# Designing a minibinder against a bacterial DUF3368 protein

The target is a bacterial protein containing a DUF3368 domain, and the binder is a 75-residue miniprotein.

Target sequence: MTDQIIIADAGPLIAFGRIKRLVLLKKLFGKVIAPSAVINECLSDITRPGGKEILDAIHKQLITPNDNSEINHHQSLIDILGLGEAHAIILATQLNARLLMDDKLGRQTAEKMNLRIIGTAGVLILAKKKNLILKIAPLIKELKNAGYYLSNELIKKILIIAGEKI

Starting binder: MEEYNITKEEAEKFKKLFEKYKKEKGKENLFFGDDEFDILQDAGFRFAKEAEKEDDFDELVEIAVDFLFENEDIV

This is the structural model for those sequences.
């Protein structure tokens, strides 16, 4: 099976919505799926930065909603992670798909479940490797300006991994 | 797009040590797509060489693999 399907958590969708780069997800992964719980979280206040972009992306079929009735039977996971993260992990498991998630506990849980995981920074670095963007530093600045918290230490690590000068 | 020229021997040793360290670190379920692995491998060797740490082949590879494990959750 190809890596043409990715299941998205809310945090990364909001991040890419805020910097108006949701199209990168489609270009890198082909099919971007989000559980309805994740979409509801993203759109809970459409006036917040990123919400309009996510709604537009759904309309343009850059993001595909998907509901799975079995998710309601995983209460212990929901209690630990939250609704959106739990739904994303279960759906990724069911579809044998890659998971787009930044939440530390969510990533640790997904790893134990043998899921392939990538985060927001990983998407930016991958986009650069695939020549979809020239440099990630300007997009990191856009993320910070849009209220996405990134410590200076984390930014340095991201740039080092991306092969950009600090 | 900056590139680092990893030798075949470096790449083979890196992968072997990565698999060994997965078991030692309790990370047996950790795996990457090919691109993500290449990204972390390249970054690890750049880190090891640009930091001017060790000229010894085995120690250079170990530093590069350690870099991967210290940063795997960033990607």

The target's site combines a polar region (Arg98, Arg107, Glu111, Asn114, Arg116) with a largely hydrophobic helical surface (Ile125, Leu126, Leu154, Ile160, Ile161) bordered by lysines. The binder meets it with a loop, helices 2 and 3, and its C-terminus. All structures and binding effects here are computed, not measured. Each design is made from, and compared with, the best design so far.

## Design 1: E36S, R46M, I74V and V75Y

Should we expect E36S, R46M, I74V and V75Y together to boost binding?

Result: No, expect a steep decline. Originally, binder Glu36 pairs with target Arg98, and binder Arg46 hydrogen-bonds to the backbone of target Ile160 and Ile161. Binder Ile74 and Val75 rest against the target's helices. The variant has no reliable placement, and the loss cannot be assigned to one mutation.

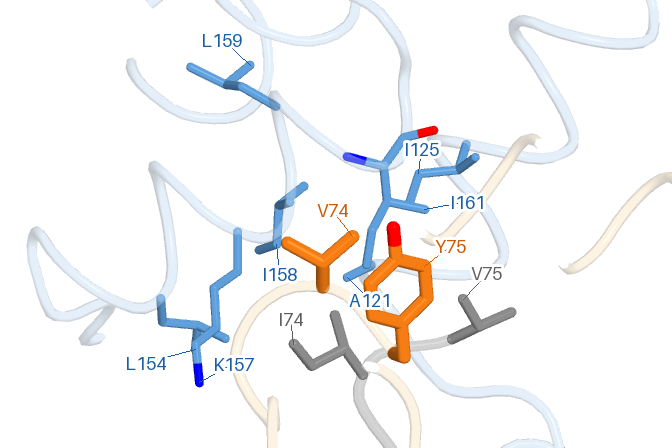
V75Y and I74V overlaid on the earlier pose near target Ile125, Leu154 and Ile161, with old side chains gray, new ones orange and target residues blue. Throughout, dashed lines are the polar contacts of just the one model drawn; a bond that most other predictions lack is treated as absent in the text.

## Design 2: D35L

Is D35L likely to hurt the interaction with the target?

Result: Yes, it likely hurts badly. Asp35, in binder helix 2, touches target Leu126 and Lys129 and forms a salt bridge with Lys130. With leucine, no dependable complex emerges, perhaps because this lysine-rich edge favors a negative charge.

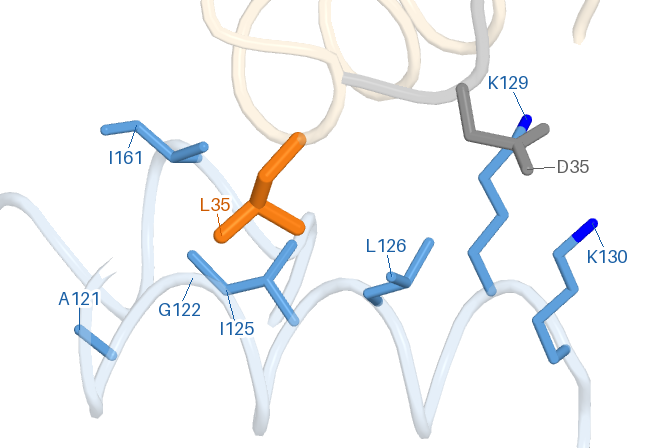
D35L overlaid on the earlier pose near target Leu126, Lys129 and Lys130.

## Design 3: I39E

How does I39E change affinity for the target?

Result: It probably lowers it sharply. Ile39, in binder helix 2, nestles against target Ile125, Leu126 and Lys129. Glutamate leaves the binding mode uncertain, plausibly because burying a charge against hydrophobic side chains is costly.

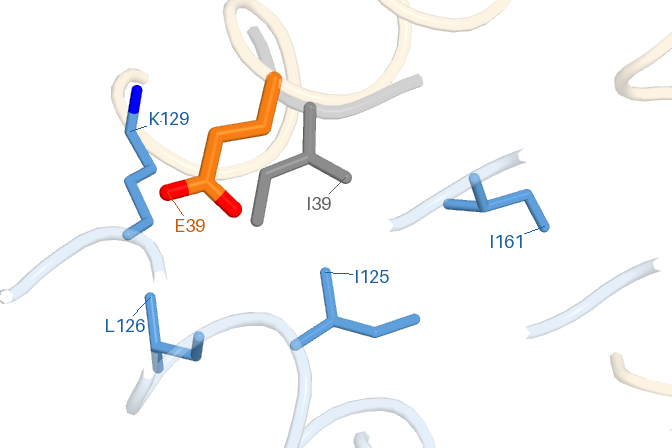
I39E overlaid on the earlier pose near target Ile125, Leu126 and Lys129.

## Design 4: R46K

What happens to binding if we go with R46K?

Result: Predicted binding is roughly unchanged. Lysine gives up the hydrogen bonds from binder helix 2 to the backbone of target Ile160 and Ile161, and only grazes Gly163. Those bonds therefore seem dispensable, at least with the positive charge kept. Arg46 stays.

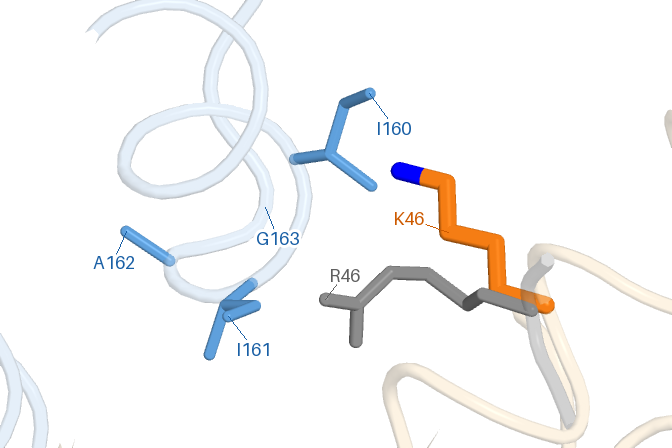
R46K beside target Ile160, Ile161 and Gly163.

## Design 5: L30E

Does L30E help or hurt?

Result: It is predicted to hurt greatly. Leu30, in the binder's loop, lies against target Glu111. The variant finds no convincing position on the target, and repulsion between the two glutamates is a reasonable explanation.

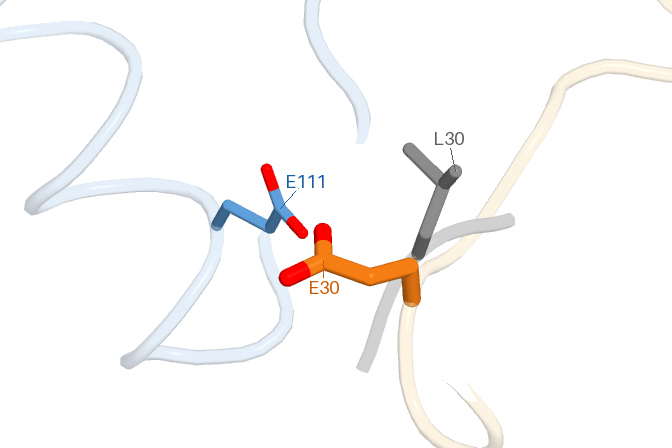
L30E overlaid on the earlier pose beside target Glu111.

## Design 6: L30R, F31Y, G33E and E36W

Should we expect L30R, F31Y, G33E and E36W together to strengthen binding?

Result: No, expect a large drop. Beforehand, binder Leu30 and Phe31 lean on target Glu111 and Arg116, while binder Gly33 has no lasting contact. Tryptophan at binder position 36 cannot form a salt bridge with target Arg98, but the variant's placement is unresolved and any of the mutations could be responsible.

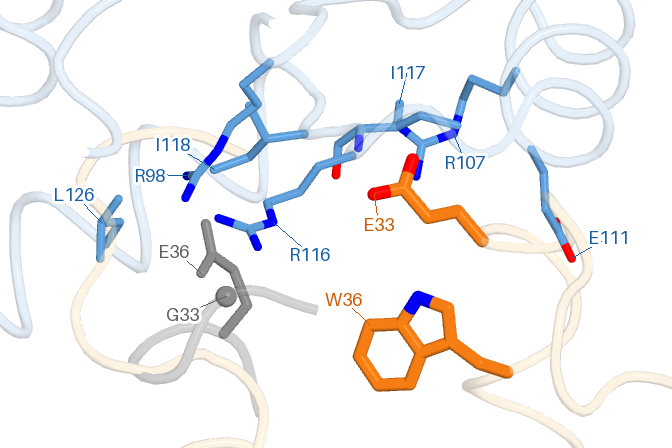
E36W and G33E overlaid on the earlier pose near target Arg98, Arg116 and Ile118.

## Design 7: K27Y

Is K27Y likely to harm the interaction?

Result: Yes, severe harm is likely. Lys27, in the binder's loop, forms a salt bridge with target Glu111. Uncharged tyrosine yields no trustworthy complex, suggesting that this charge pair helps anchor the loop.

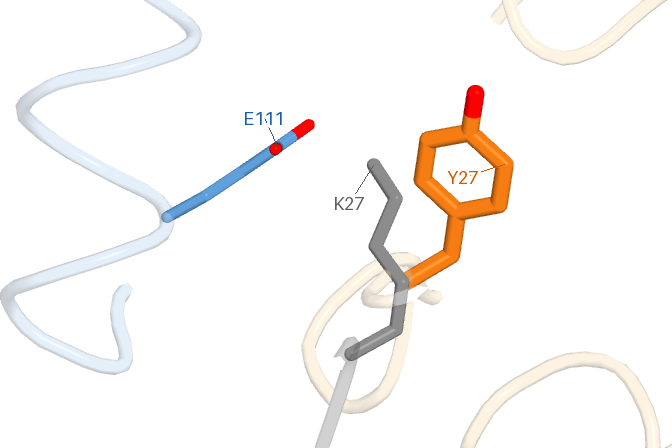
K27Y beside target Glu111.

## Design 8: E2L, I39E, R46L and F67P

How do E2L, I39E, R46L and F67P together change affinity?

Result: They probably lower it greatly, and no clear binding mode remains. Binder Glu2 has no steady target contact, whereas binder Arg46 and Phe67 both meet target Ile160 and Ile161. Proline could disrupt binder helix 3, but I39E is already damaging alone and may be explanation enough.

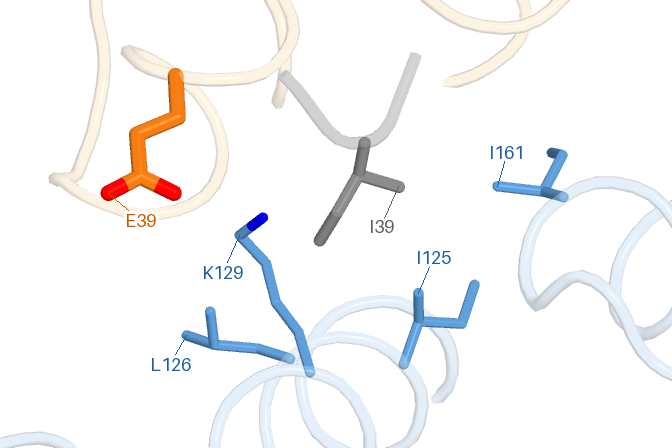
I39E overlaid on the earlier pose near target Ile125, Leu126 and Lys129.

## Design 9: F67Y

What happens to binding with F67Y?

Result: Predicted binding gets much weaker. Phe67, in binder helix 3, sits against target Ile160 and Ile161. Tyrosine adds only a hydroxyl, yet the complex becomes uncertain. That polar group may be poorly accommodated beside the isoleucines.

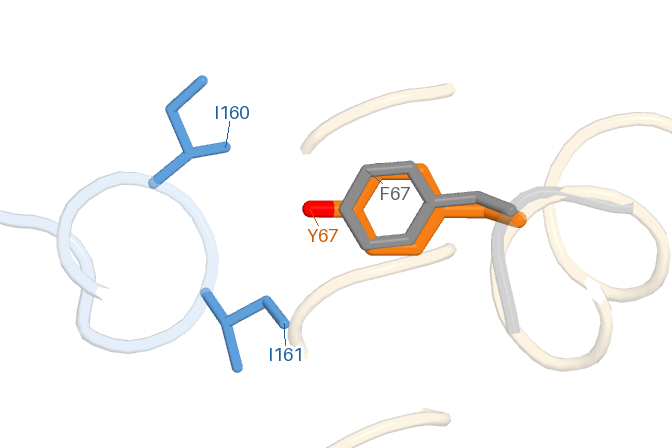
F67Y beside target Ile160 and Ile161.

## Design 10: K27R

Does K27R help or hurt?

Result: It is predicted to help greatly, and this becomes the best design so far. Arginine keeps the salt bridge to target Glu111 and also lies against that residue. Elsewhere, binder Val75 gains contact with target Ile161. Arginine's broad guanidinium group may hold the loop more firmly while supplying the charge that tyrosine lacks.

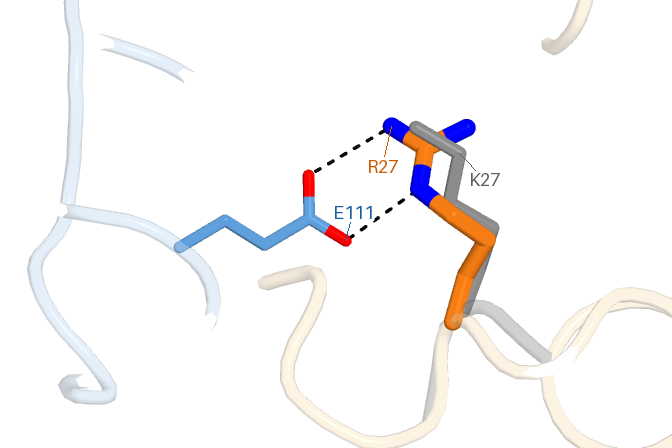
K27R beside target Glu111.

## Design 11: I39L

With Arg27 in place, should we expect I39L to boost binding?

Result: No, expect a decline. Leucine touches the same target residues as isoleucine: Ile125, Leu126 and Lys129. The contacts do not explain the loss, though isoleucine's branching may fit this surface better.

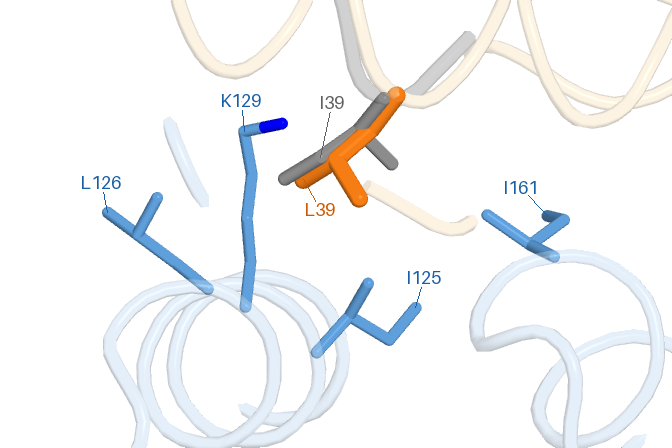
I39L beside target Ile125, Leu126 and Lys129.

## Design 12: N29S, E36M, D38E and V75Q

Are N29S, E36M, D38E and V75Q together likely to hurt the interaction?

Result: Yes, they likely hurt it considerably. Beforehand, binder Asn29 hydrogen-bonds to the backbone of target Lys112, and binder Asp38 just brushes target Lys129. Methionine removes the charge facing target Arg98, while glutamine puts a polar group at the binder's C-terminus, by target Gly122 and Ile161. The variant cannot be placed reliably, and no single cause is isolated.

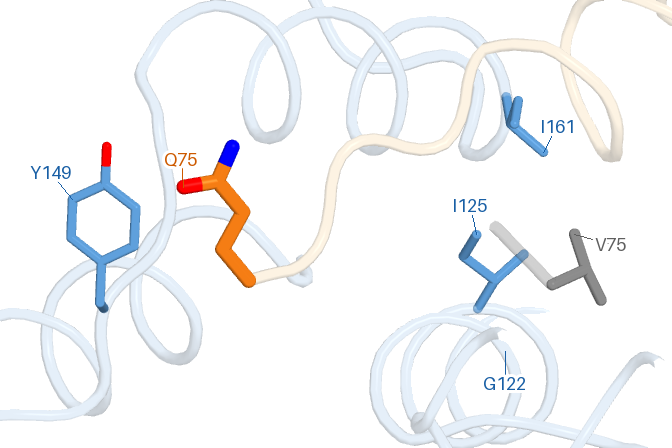
V75Q overlaid on the earlier pose near target Gly122, Ile125 and Ile161.

## Design 13: L30R, E36Y, A43S and D73S

How do L30R, E36Y, A43S and D73S together change affinity?

Result: They probably lower it steeply. Before the change, binder Leu30 meets target Glu111, Glu36 meets target Arg98, Ala43 touches target Ile161, and Asp73 makes a backbone hydrogen bond with target Arg107. No credible arrangement emerges afterward. Arginine at position 30 might seem suited to Glu111, but it appears only in combinations, so its own effect is unknown.

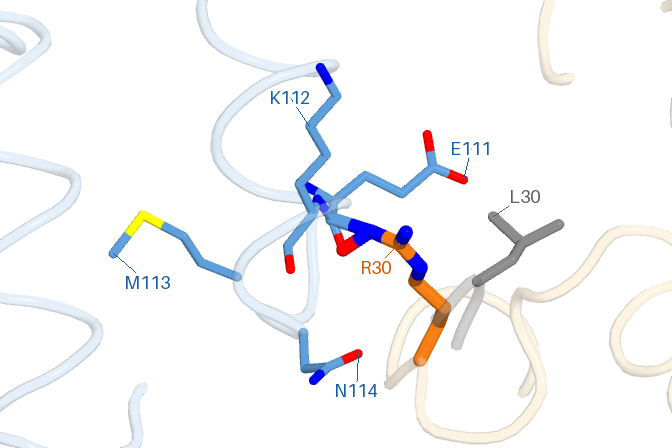
L30R near target Glu111, Lys112 and Asn114.

## Design 14: F31N, E36Q, Q41M and E72A

What happens to binding if we combine F31N, E36Q, Q41M and E72A?

Result: Predicted binding improves, making this the best design so far. Binder Asn31 keeps phenylalanine's contact with target Arg116 and adds a hydrogen bond to the backbone of Asn114. Binder Gln36 trades the salt bridge with target Arg98 for hydrogen bonds to that residue and the Ile117 backbone, still touching Ile118. E72A removes a negative charge near target Glu111, leaving an alanine that skims Arg107. Binder position 41 has no steady contact before or after.

Elsewhere, binder Asp35 switches its salt bridge from target Lys130 to Arg98 and leaves Lys129, which now pairs with binder Asp42. Binder Asn29 gains packing against target Lys112, while binder Val75 loses it against target Gly122. New hydrogen bonds and reduced repulsion could both contribute, but no mutation can be credited alone.

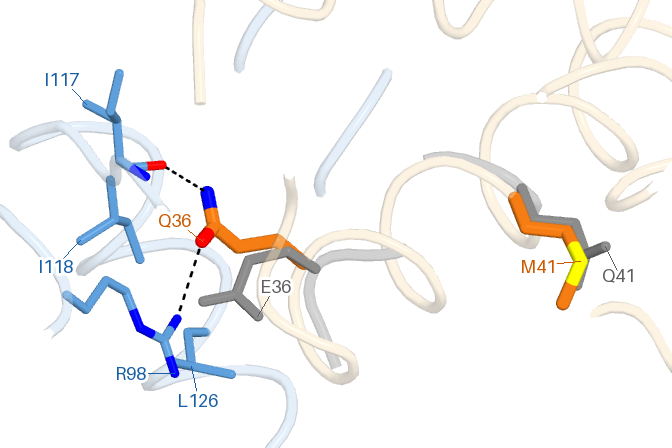
E36Q and Q41M with target Arg98, Ile117, Ile118 and Leu126.

## Design 15: D42E

Does adding D42E help or hurt?

Result: Neither, by prediction. Both acids form a salt bridge from binder helix 2 to target Lys129, whose flexible side chain probably accommodates either length. Asp42 stays.

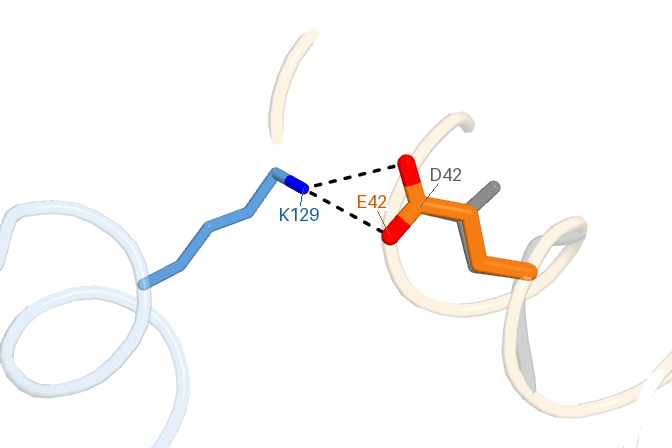
D42E beside target Lys129.

## Design 16: G33A

Should we expect G33A to boost binding?

Result: No, expect little change. Gly33, in the binder's loop, now grazes target Arg116, and alanine lightly touches Arg98 as well. The added methyl seems tolerated without contributing much. Gly33 stays.

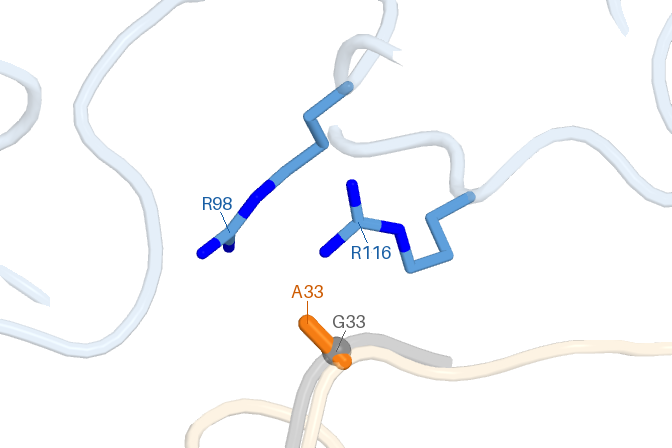
G33A near target Arg98 and Arg116.

## The final design

Design 14 is the best overall, carrying K27R, F31N, E36Q, Q41M and E72A. Its interface is modelled with confidence, and its predicted binding is far better than the starting binder's.

Final sequence: MEEYNITKEEAEKFKKLFEKYKKEKGRENLNFGDDQFDILMDAGFRFAKEAEKEDDFDELVEIAVDFLFENADIV

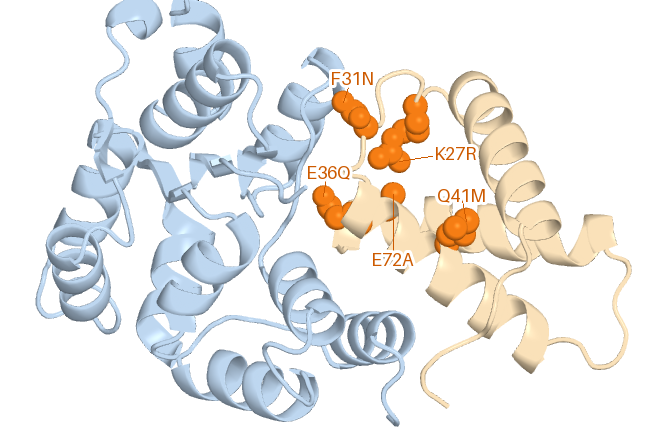
The whole final complex, with the target pale blue, the binder pale orange and side chains that differ from the start as orange spheres.

## What this target wants from a binder

Around target Glu111, the predictions favor arginine at binder position 27 and leucine over glutamate at 30. Along the neighboring target backbone, the best design uses amides at binder positions 29, 31 and 36, although none is tested alone. Toward target Arg98 and Lys129, the models favor acids: aspartate at binder position 35, and either aspartate or glutamate at 42.

On the hydrophobic surface, the predictions favor binder Ile39 against target Ile125 and Leu126, and binder Phe67 against target Ile160 and Ile161. Binder Ala43, Asn71, Ile74 and Val75 also surround target Ile161, though their individual importance is untested. Binder position 46 accepts arginine or lysine, and 33 accepts glycine or alanine.

The predictions argue against losing the charge at binder position 27 or 35, introducing an acid at 30 or 39, and assuming that similar side chains are interchangeable on the hydrophobic surface, where both I39L and F67Y weaken modelled binding.